# Fitting a helical minibinder to an ATP-cone domain

The surface covered by this binder consisted of two neighbouring helical stretches, the turn between them and part of a proline-rich tail, with exposed methionine and isoleucine side chains among charged ones. It belongs to an ATP-cone domain-containing protein from the Microgenomates group. Nothing here was measured: structures and binding outcomes alike are predictions.

Target sequence: MDLQVQKKDGTLQPFDRSKISAGVMRSGAGIEEAENVTGQVETWAQGAAQNGVVGATELRAKVLEVLKTVNPTAGTAFESYQKPVVEPVEPESQPQV

Starting binder, 91 residues: SLKNLENMTFKEIGDEIAENYKIIREIREIAFEIHNKKLEKIEEKYGNSKKGRRLRRRVKRIHYKIVDVLNKAEDELDELFSKAEKKRRAQ

Each design carried a set of binder substitutions and was compared with the working design, meaning the best one up to that point.

## Around target Arg26 and the tail

According to the prediction, the F10V/R28L/N71L variant bound far worse than the starting design. On the binder's first helix, Phe10 had rested on target Ile31 and Glu35, and Arg28 on target Pro84; on its second, Asn71 had met target Lys83. The variant could not be placed reliably, so the damage could not be assigned.

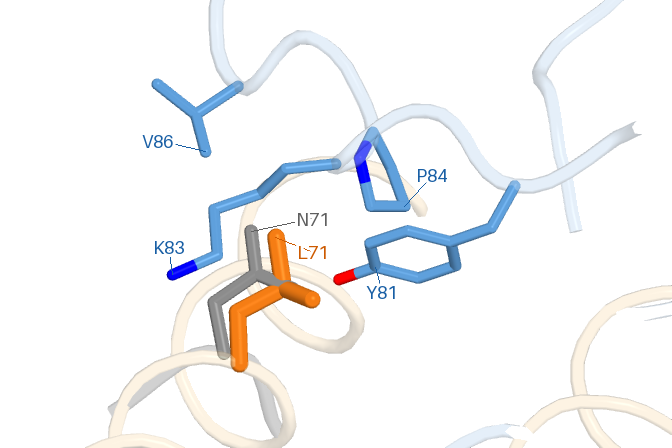
N71L overlaid on the earlier pose, with the old side chain gray, the new one orange, and target Tyr81, Lys83, Pro84 and Val86 blue. These views use one predicted model apiece and draw its polar contacts as dashes; the discussion ignores those that don't recur across predictions.

After F10E/R61H/E74D, predicted binding deteriorated. Binder Glu10 left target Ile31 and Glu35, perhaps repelled by the latter. The shorter Asp74 still reached target Arg26 but lost the hydrogen bond to target Tyr81. Binder position 61 made no lasting contact in either form.

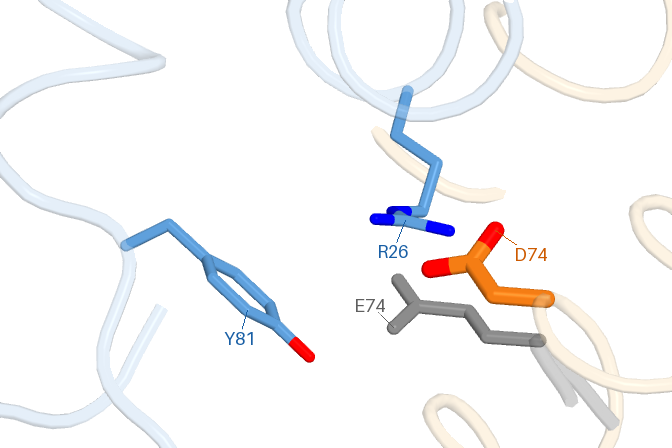
E74D beside target Arg26 and Tyr81.

With D78E/L80I/S82A, the modelled interaction benefited, and this became the working design. On the second helix, position 78 traded a salt bridge with target Arg26 for packing against target Ala22, plausibly helped by glutamate's extra methylene. Binder Ile80 stayed off the interface, and Ala82, like the serine, only grazed target Ser18. No substitution was tested alone.

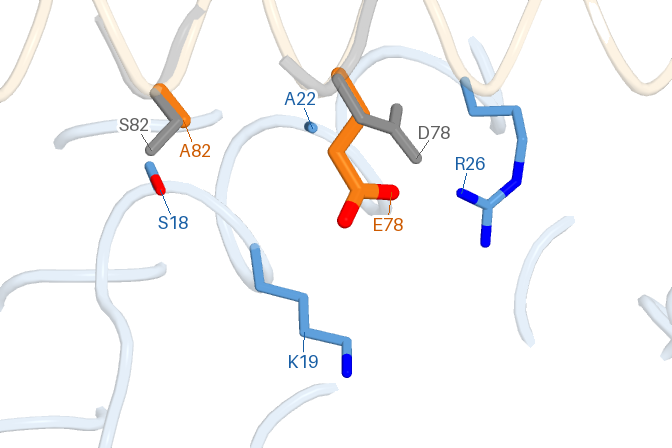
D78E and S82A near target Ser18, Lys19, Ala22 and Arg26.

F32Y/Y64E/N71Q seemed not to matter for predicted binding and was not kept. Binder position 32 let go of target Val97, position 64 left target Pro88 and Gln96, and Gln71 lost asparagine's hydrogen bond to the backbone of target Pro84. These tail contacts apparently contributed little.

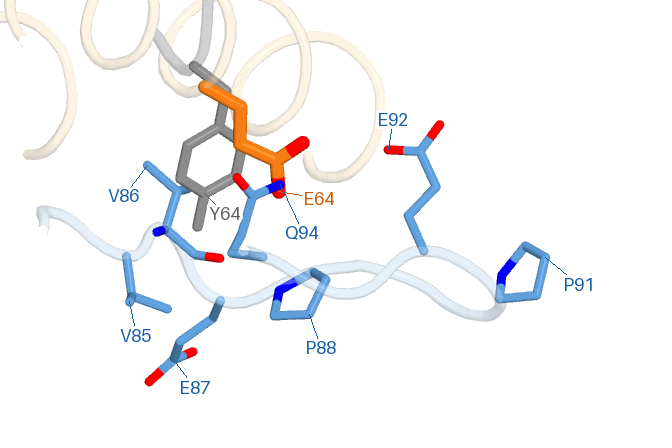
Y64E along the target tail, including Val86, Pro88 and Glu92.

The G14S/F32V/E74H variant was predicted to bind far worse than the working design. Binder Ser14 settled against target Ile31, Val32 lost target Val97, and binder Ala18 came off target Met25. His74 still lay against target Arg26, but without the negative charge that complements an arginine, which may explain part of the drop.

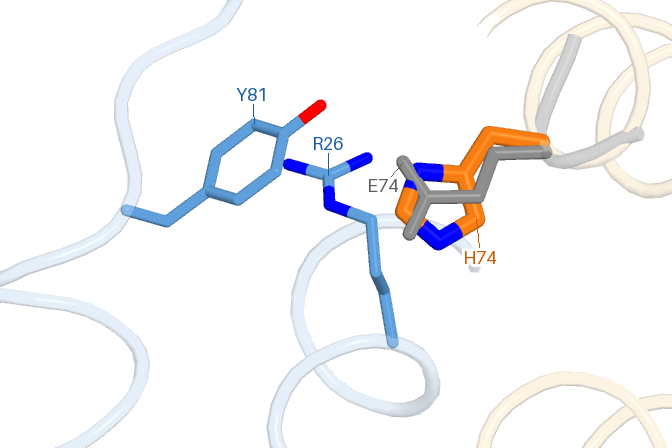
E74H with target Arg26 and Tyr81.

## The helical face around target Met25 and Ile31

Following F10R/G14M/D15L, computed binding remained comparable, and the working design stood. Binder Arg10 replaced aromatic packing with a salt bridge to target Glu35. Met14 covered target Met25, Ile31 and Glu35, where glycine had offered little, and Leu15 also leaned on that isoleucine. The binder shifted, however, and its Lys11 lost a salt bridge to target Glu32, so gains and losses may have cancelled.

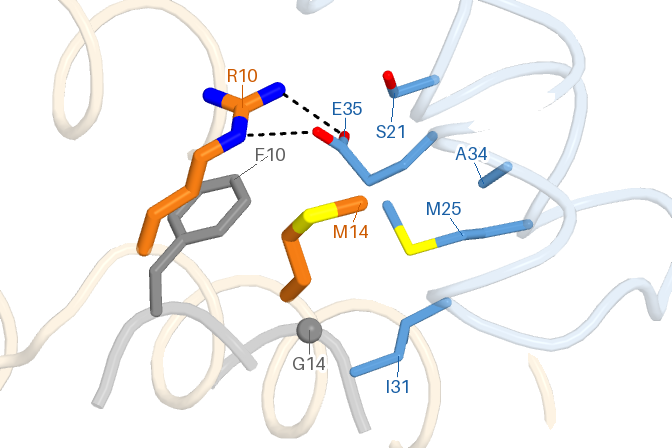
G14M and F10R facing target Met25, Ile31 and Glu35.

The predicted interaction with the D15Y/A18V/R25F variant suffered. Binder Tyr15 gained packing on target Ile31 and a hydrogen bond to target Glu32, while Val18 reached target Gly30 as well as Met25. But Phe25 could not replace the hydrogen bond from binder Arg25 to the backbone of target Arg26, a loss that possibly outweighed the additions.

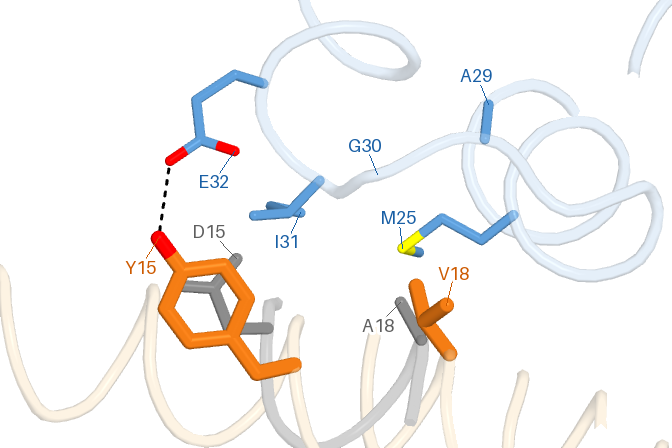
A18V and D15Y near target Met25, Gly30, Ile31 and Glu32.

I17L/F81Y/R88F seemed to hurt binding in the model. Binder Phe81 had sat against target Ser18, Ser21, Met25 and Ile31; tyrosine kept these and added hydrogen bonds to target Ser21 and Glu35. Meanwhile, binder positions 17 and 18 loosened their hold on target Met25, and Phe88 gave up the salt bridge to target Glu35.

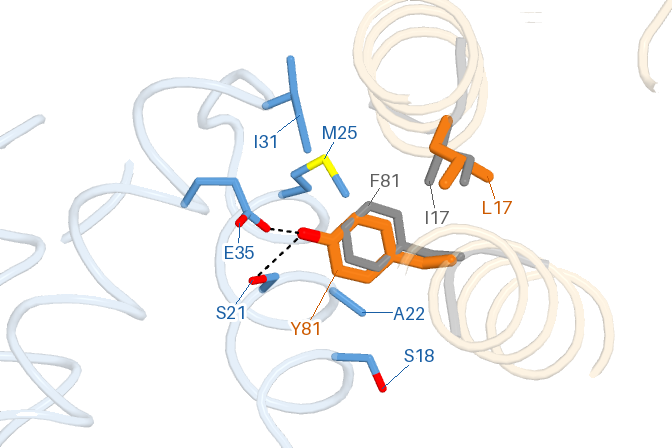
F81Y and I17L among target Ser21, Met25, Ile31 and Glu35.

By the prediction, R28K/F81P/R88S bound far worse, and no dependable placement emerged. Binder Arg28 had only brushed the target's tail, whereas Phe81 and Arg88 had engaged its helical face. Proline was a natural suspect, since it removes the ring and tends to disrupt a helix.

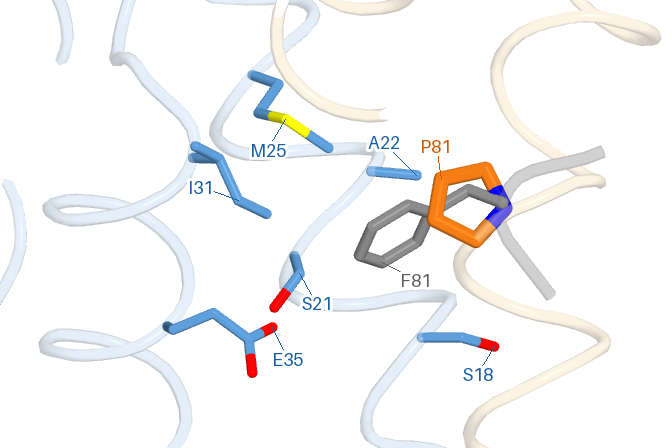
F81P overlaid on the earlier pose, near target Ser18, Ser21, Met25 and Ile31.

Modelled binding after G14V/H63Y/E85W deteriorated. Binder Val14 pressed on target Met25 and Ile31, while Tyr63 made no stable contact. Trp85 lay against target Ser18 and Glu35 but forfeited a salt bridge to target Arg17. Binder Phe10, Lys11 and Ala18 all lost contacts, suggesting that the added bulk unsettled the first helix's fit.

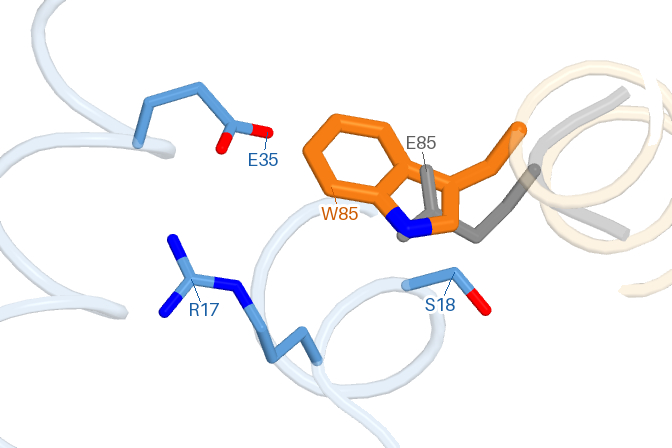
E85W beside target Arg17, Ser18 and Glu35.

With D15E/R28K/F81D, the computed interaction suffered badly, leaving no credible bound arrangement. Binder positions 15 and 28 had been marginal contacts. The likelier cause was Asp81, which would put a charge beside the target's nonpolar Met25 and Ile31 and near its acidic Glu35.

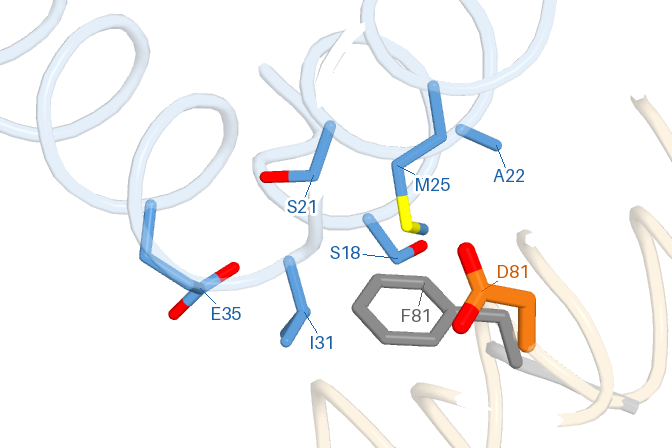
F81D overlaid on the earlier pose, near target Met25, Ile31 and Glu35.

## The binder's second helix and its Tyr64 end

F10R/Y64F/N71V seemed to hurt predicted binding severely. The binder docked differently: its Phe64 moved from the tail to target Ser18, Ser21, Ala22 and Met25, Val71 met target Lys19 instead of Pro84, and Arg10 found no steady partner. Making the second helix greasier may have created a competing binding face.

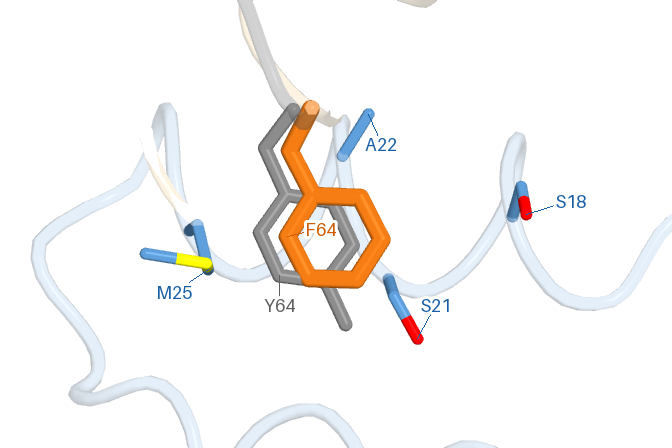
Y64F with the old binder overlaid on the new pose, by target Ser18, Ser21, Ala22 and Met25.

The F32I/K60M/R88Y variant was predicted to bind about as well as the working design and was not adopted. Binder Ile32 only skimmed target Val97, Met60 left target Glu92, and Tyr88 lost the bridge to target Glu35. Removing binder Arg88 also relieved a like-charge pairing with target Arg17, which may have compensated.

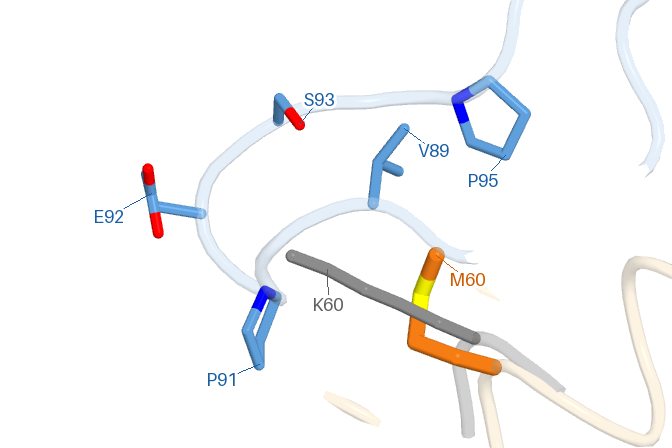
K60M near target Pro91, Glu92 and Pro95.

After Y64T/D75H/R88N, expected binding remained comparable, again leaving the working design in place. Binder Thr64 kept just a glancing contact with the tail, at target Glu92. The salt bridges from binder Asp75 to target Lys83 and from binder Arg88 to target Glu35 disappeared, so neither looked essential.

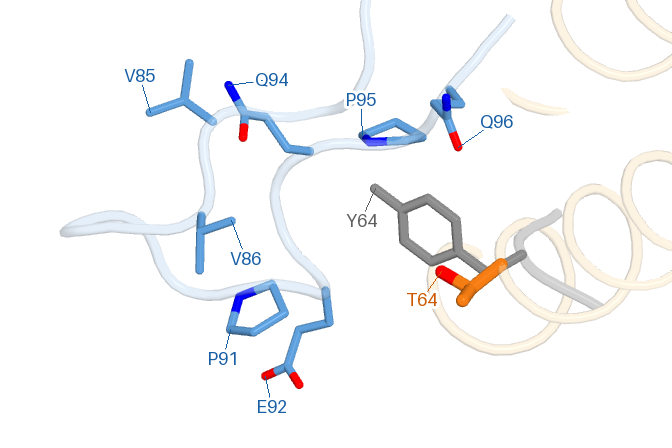
Y64T along the target tail, including Val86, Glu92 and Gln96.

## Target Ser18 to Arg26 and the charged rim

The modelled interaction with the R25L/F81Y/R88S variant suffered. Binder Leu25 lost the backbone hydrogen bond to target Arg26, Ser88 lost the bridge to target Glu35, and Phe10 slipped off target Ile31. Binder Tyr81 again bonded to target Glu35, but such a bond may not repay the cost of stripping water from both groups.

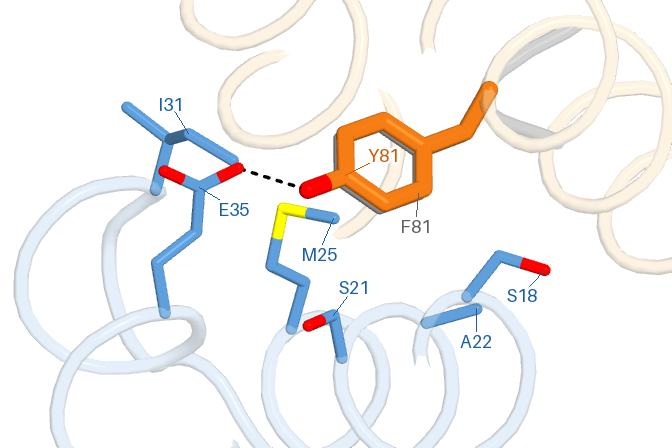
F81Y against target Ser18, Ser21, Met25, Ile31 and Glu35.

Y64F/E74Q/A82K appeared to hurt computed binding. Binder Phe64 hardly reached the tail, and Gln74 stayed on target Arg26 without its former charge. Lys82 met target Ser18, while binder Glu85 lost its bridge to target Arg17. A more positive helix probably suited this basic stretch poorly.

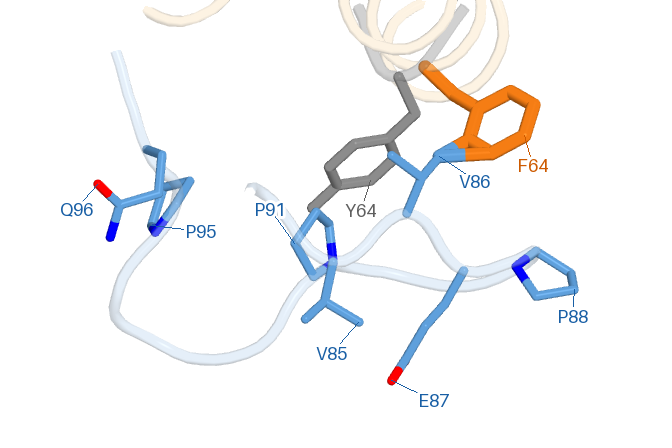
Y64F beside target Val86, Glu87, Pro88 and Gln96.

According to the model, F10M/D75N/F81Y bound worse than the working design. Binder Met10 kept only a trace of phenylalanine's contact with target Ile31, and Asn75 lost the bridge to target Lys83. Binder Tyr81 bonded to target Glu35 while binder Arg88 lost that partner, hinting at competition.

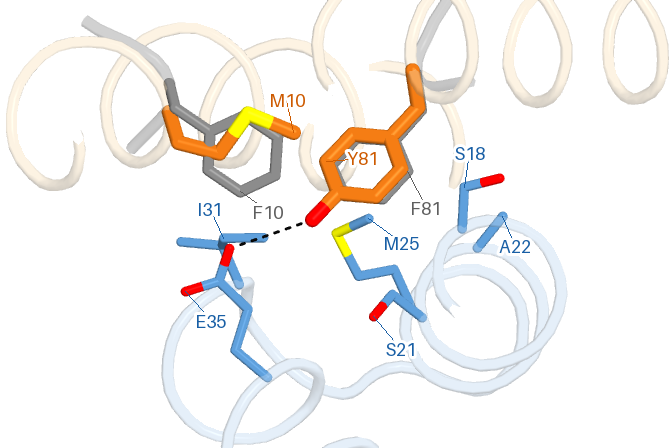
F81Y and F10M around target Met25, Ile31 and Glu35.

Predicted binding after K11N/Y21E/F81M deteriorated. Binder Asn11 lost the salt bridge to target Glu32, while Glu21 gained one with target Arg26 but left target Ala22. Met81 held target Ser18 and Ile31 but not Ser21 or Met25. Thinner packing at the centre may have outweighed the new charge pairing.

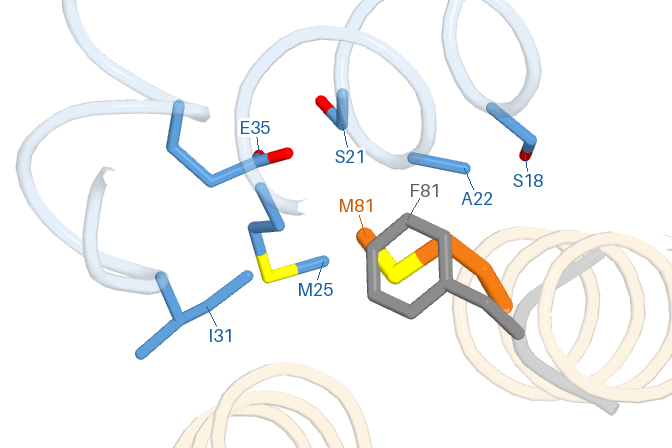
F81M with target Ser18, Ser21, Met25 and Ile31.

With H63Y/F81L/E85D, the predicted interaction benefited, and the substitutions were kept. Binder Leu81 sat on target Ser21, Ala22 and Met25, giving up Ser18 and Ile31, and binder Glu78 gained target Lys19. Tyr63 only grazed the tail, while Asp85 lost the bridge to target Arg17 and stayed near target Glu35. A snugger leucine fit is plausible, although the contacts alone did not settle the cause.

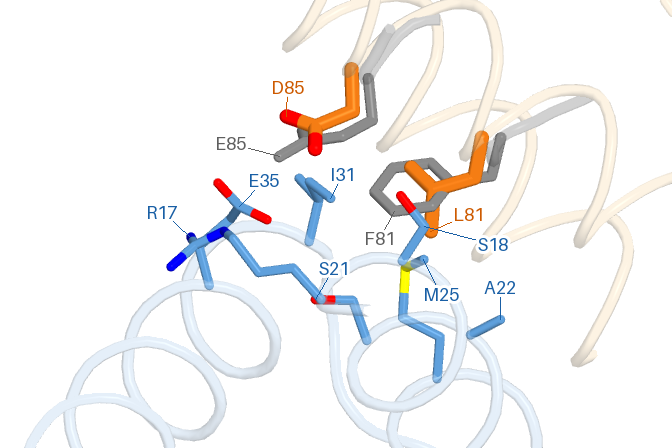
F81L and E85D near target Arg17, Ser21, Ala22, Met25 and Glu35.

## The whole interface

That last design was the best overall. It combined D78E/L80I/S82A with H63Y/F81L/E85D and was predicted to bind far better than the start, with a confidently modelled interface.

Final sequence: SLKNLENMTFKEIGDEIAENYKIIREIREIAFEIHNKKLEKIEEKYGNSKKGRRLRRRVKRIYYKIVDVLNKAEDELEEILAKADKKRRAQ

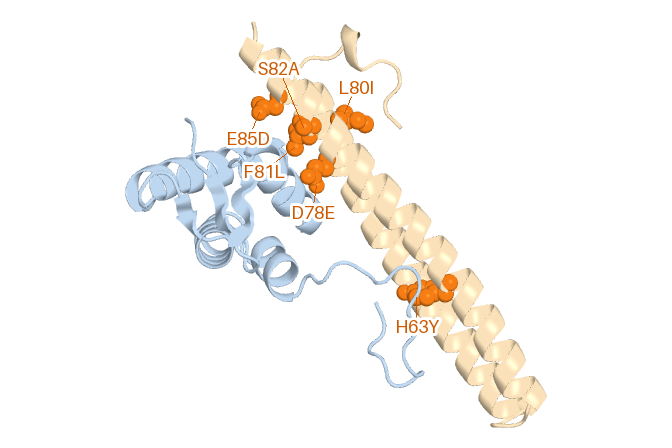
The final complex, with the target pale blue, the binder pale orange and side chains that differ from the start as orange spheres.

Because substitutions always came in groups, preferences at single positions are inferences. The predictions favored nonpolar cover for target Met25 and Ala22, supplied by binder Ile17, Tyr21 and Leu81, with Glu78 alongside. At binder position 81, leucine or phenylalanine suited the site; designs with tyrosine or methionine fared worse, and those with proline or aspartate far worse. Binder Phe10 covered target Ile31, and its replacement was tolerated only when Met14 and Leu15 added packing nearby.

Around target Arg26, the predictions favored binder Glu74, with its length and negative charge, and binder Arg25 as a hydrogen-bond donor to the backbone. Polar Asn or Gln suited binder position 71. Every design replacing binder Arg28 fared far worse, though always alongside other suspects. Tail contacts from binder positions 32, 60 and 64 looked dispensable, as did the salt bridges from 75 and 88.

On this evidence, the things to avoid are charge or proline at binder position 81, loss of glutamate at 74, hydrophobic replacements at 25 or 71, and added bulk that costs existing packing on target Met25.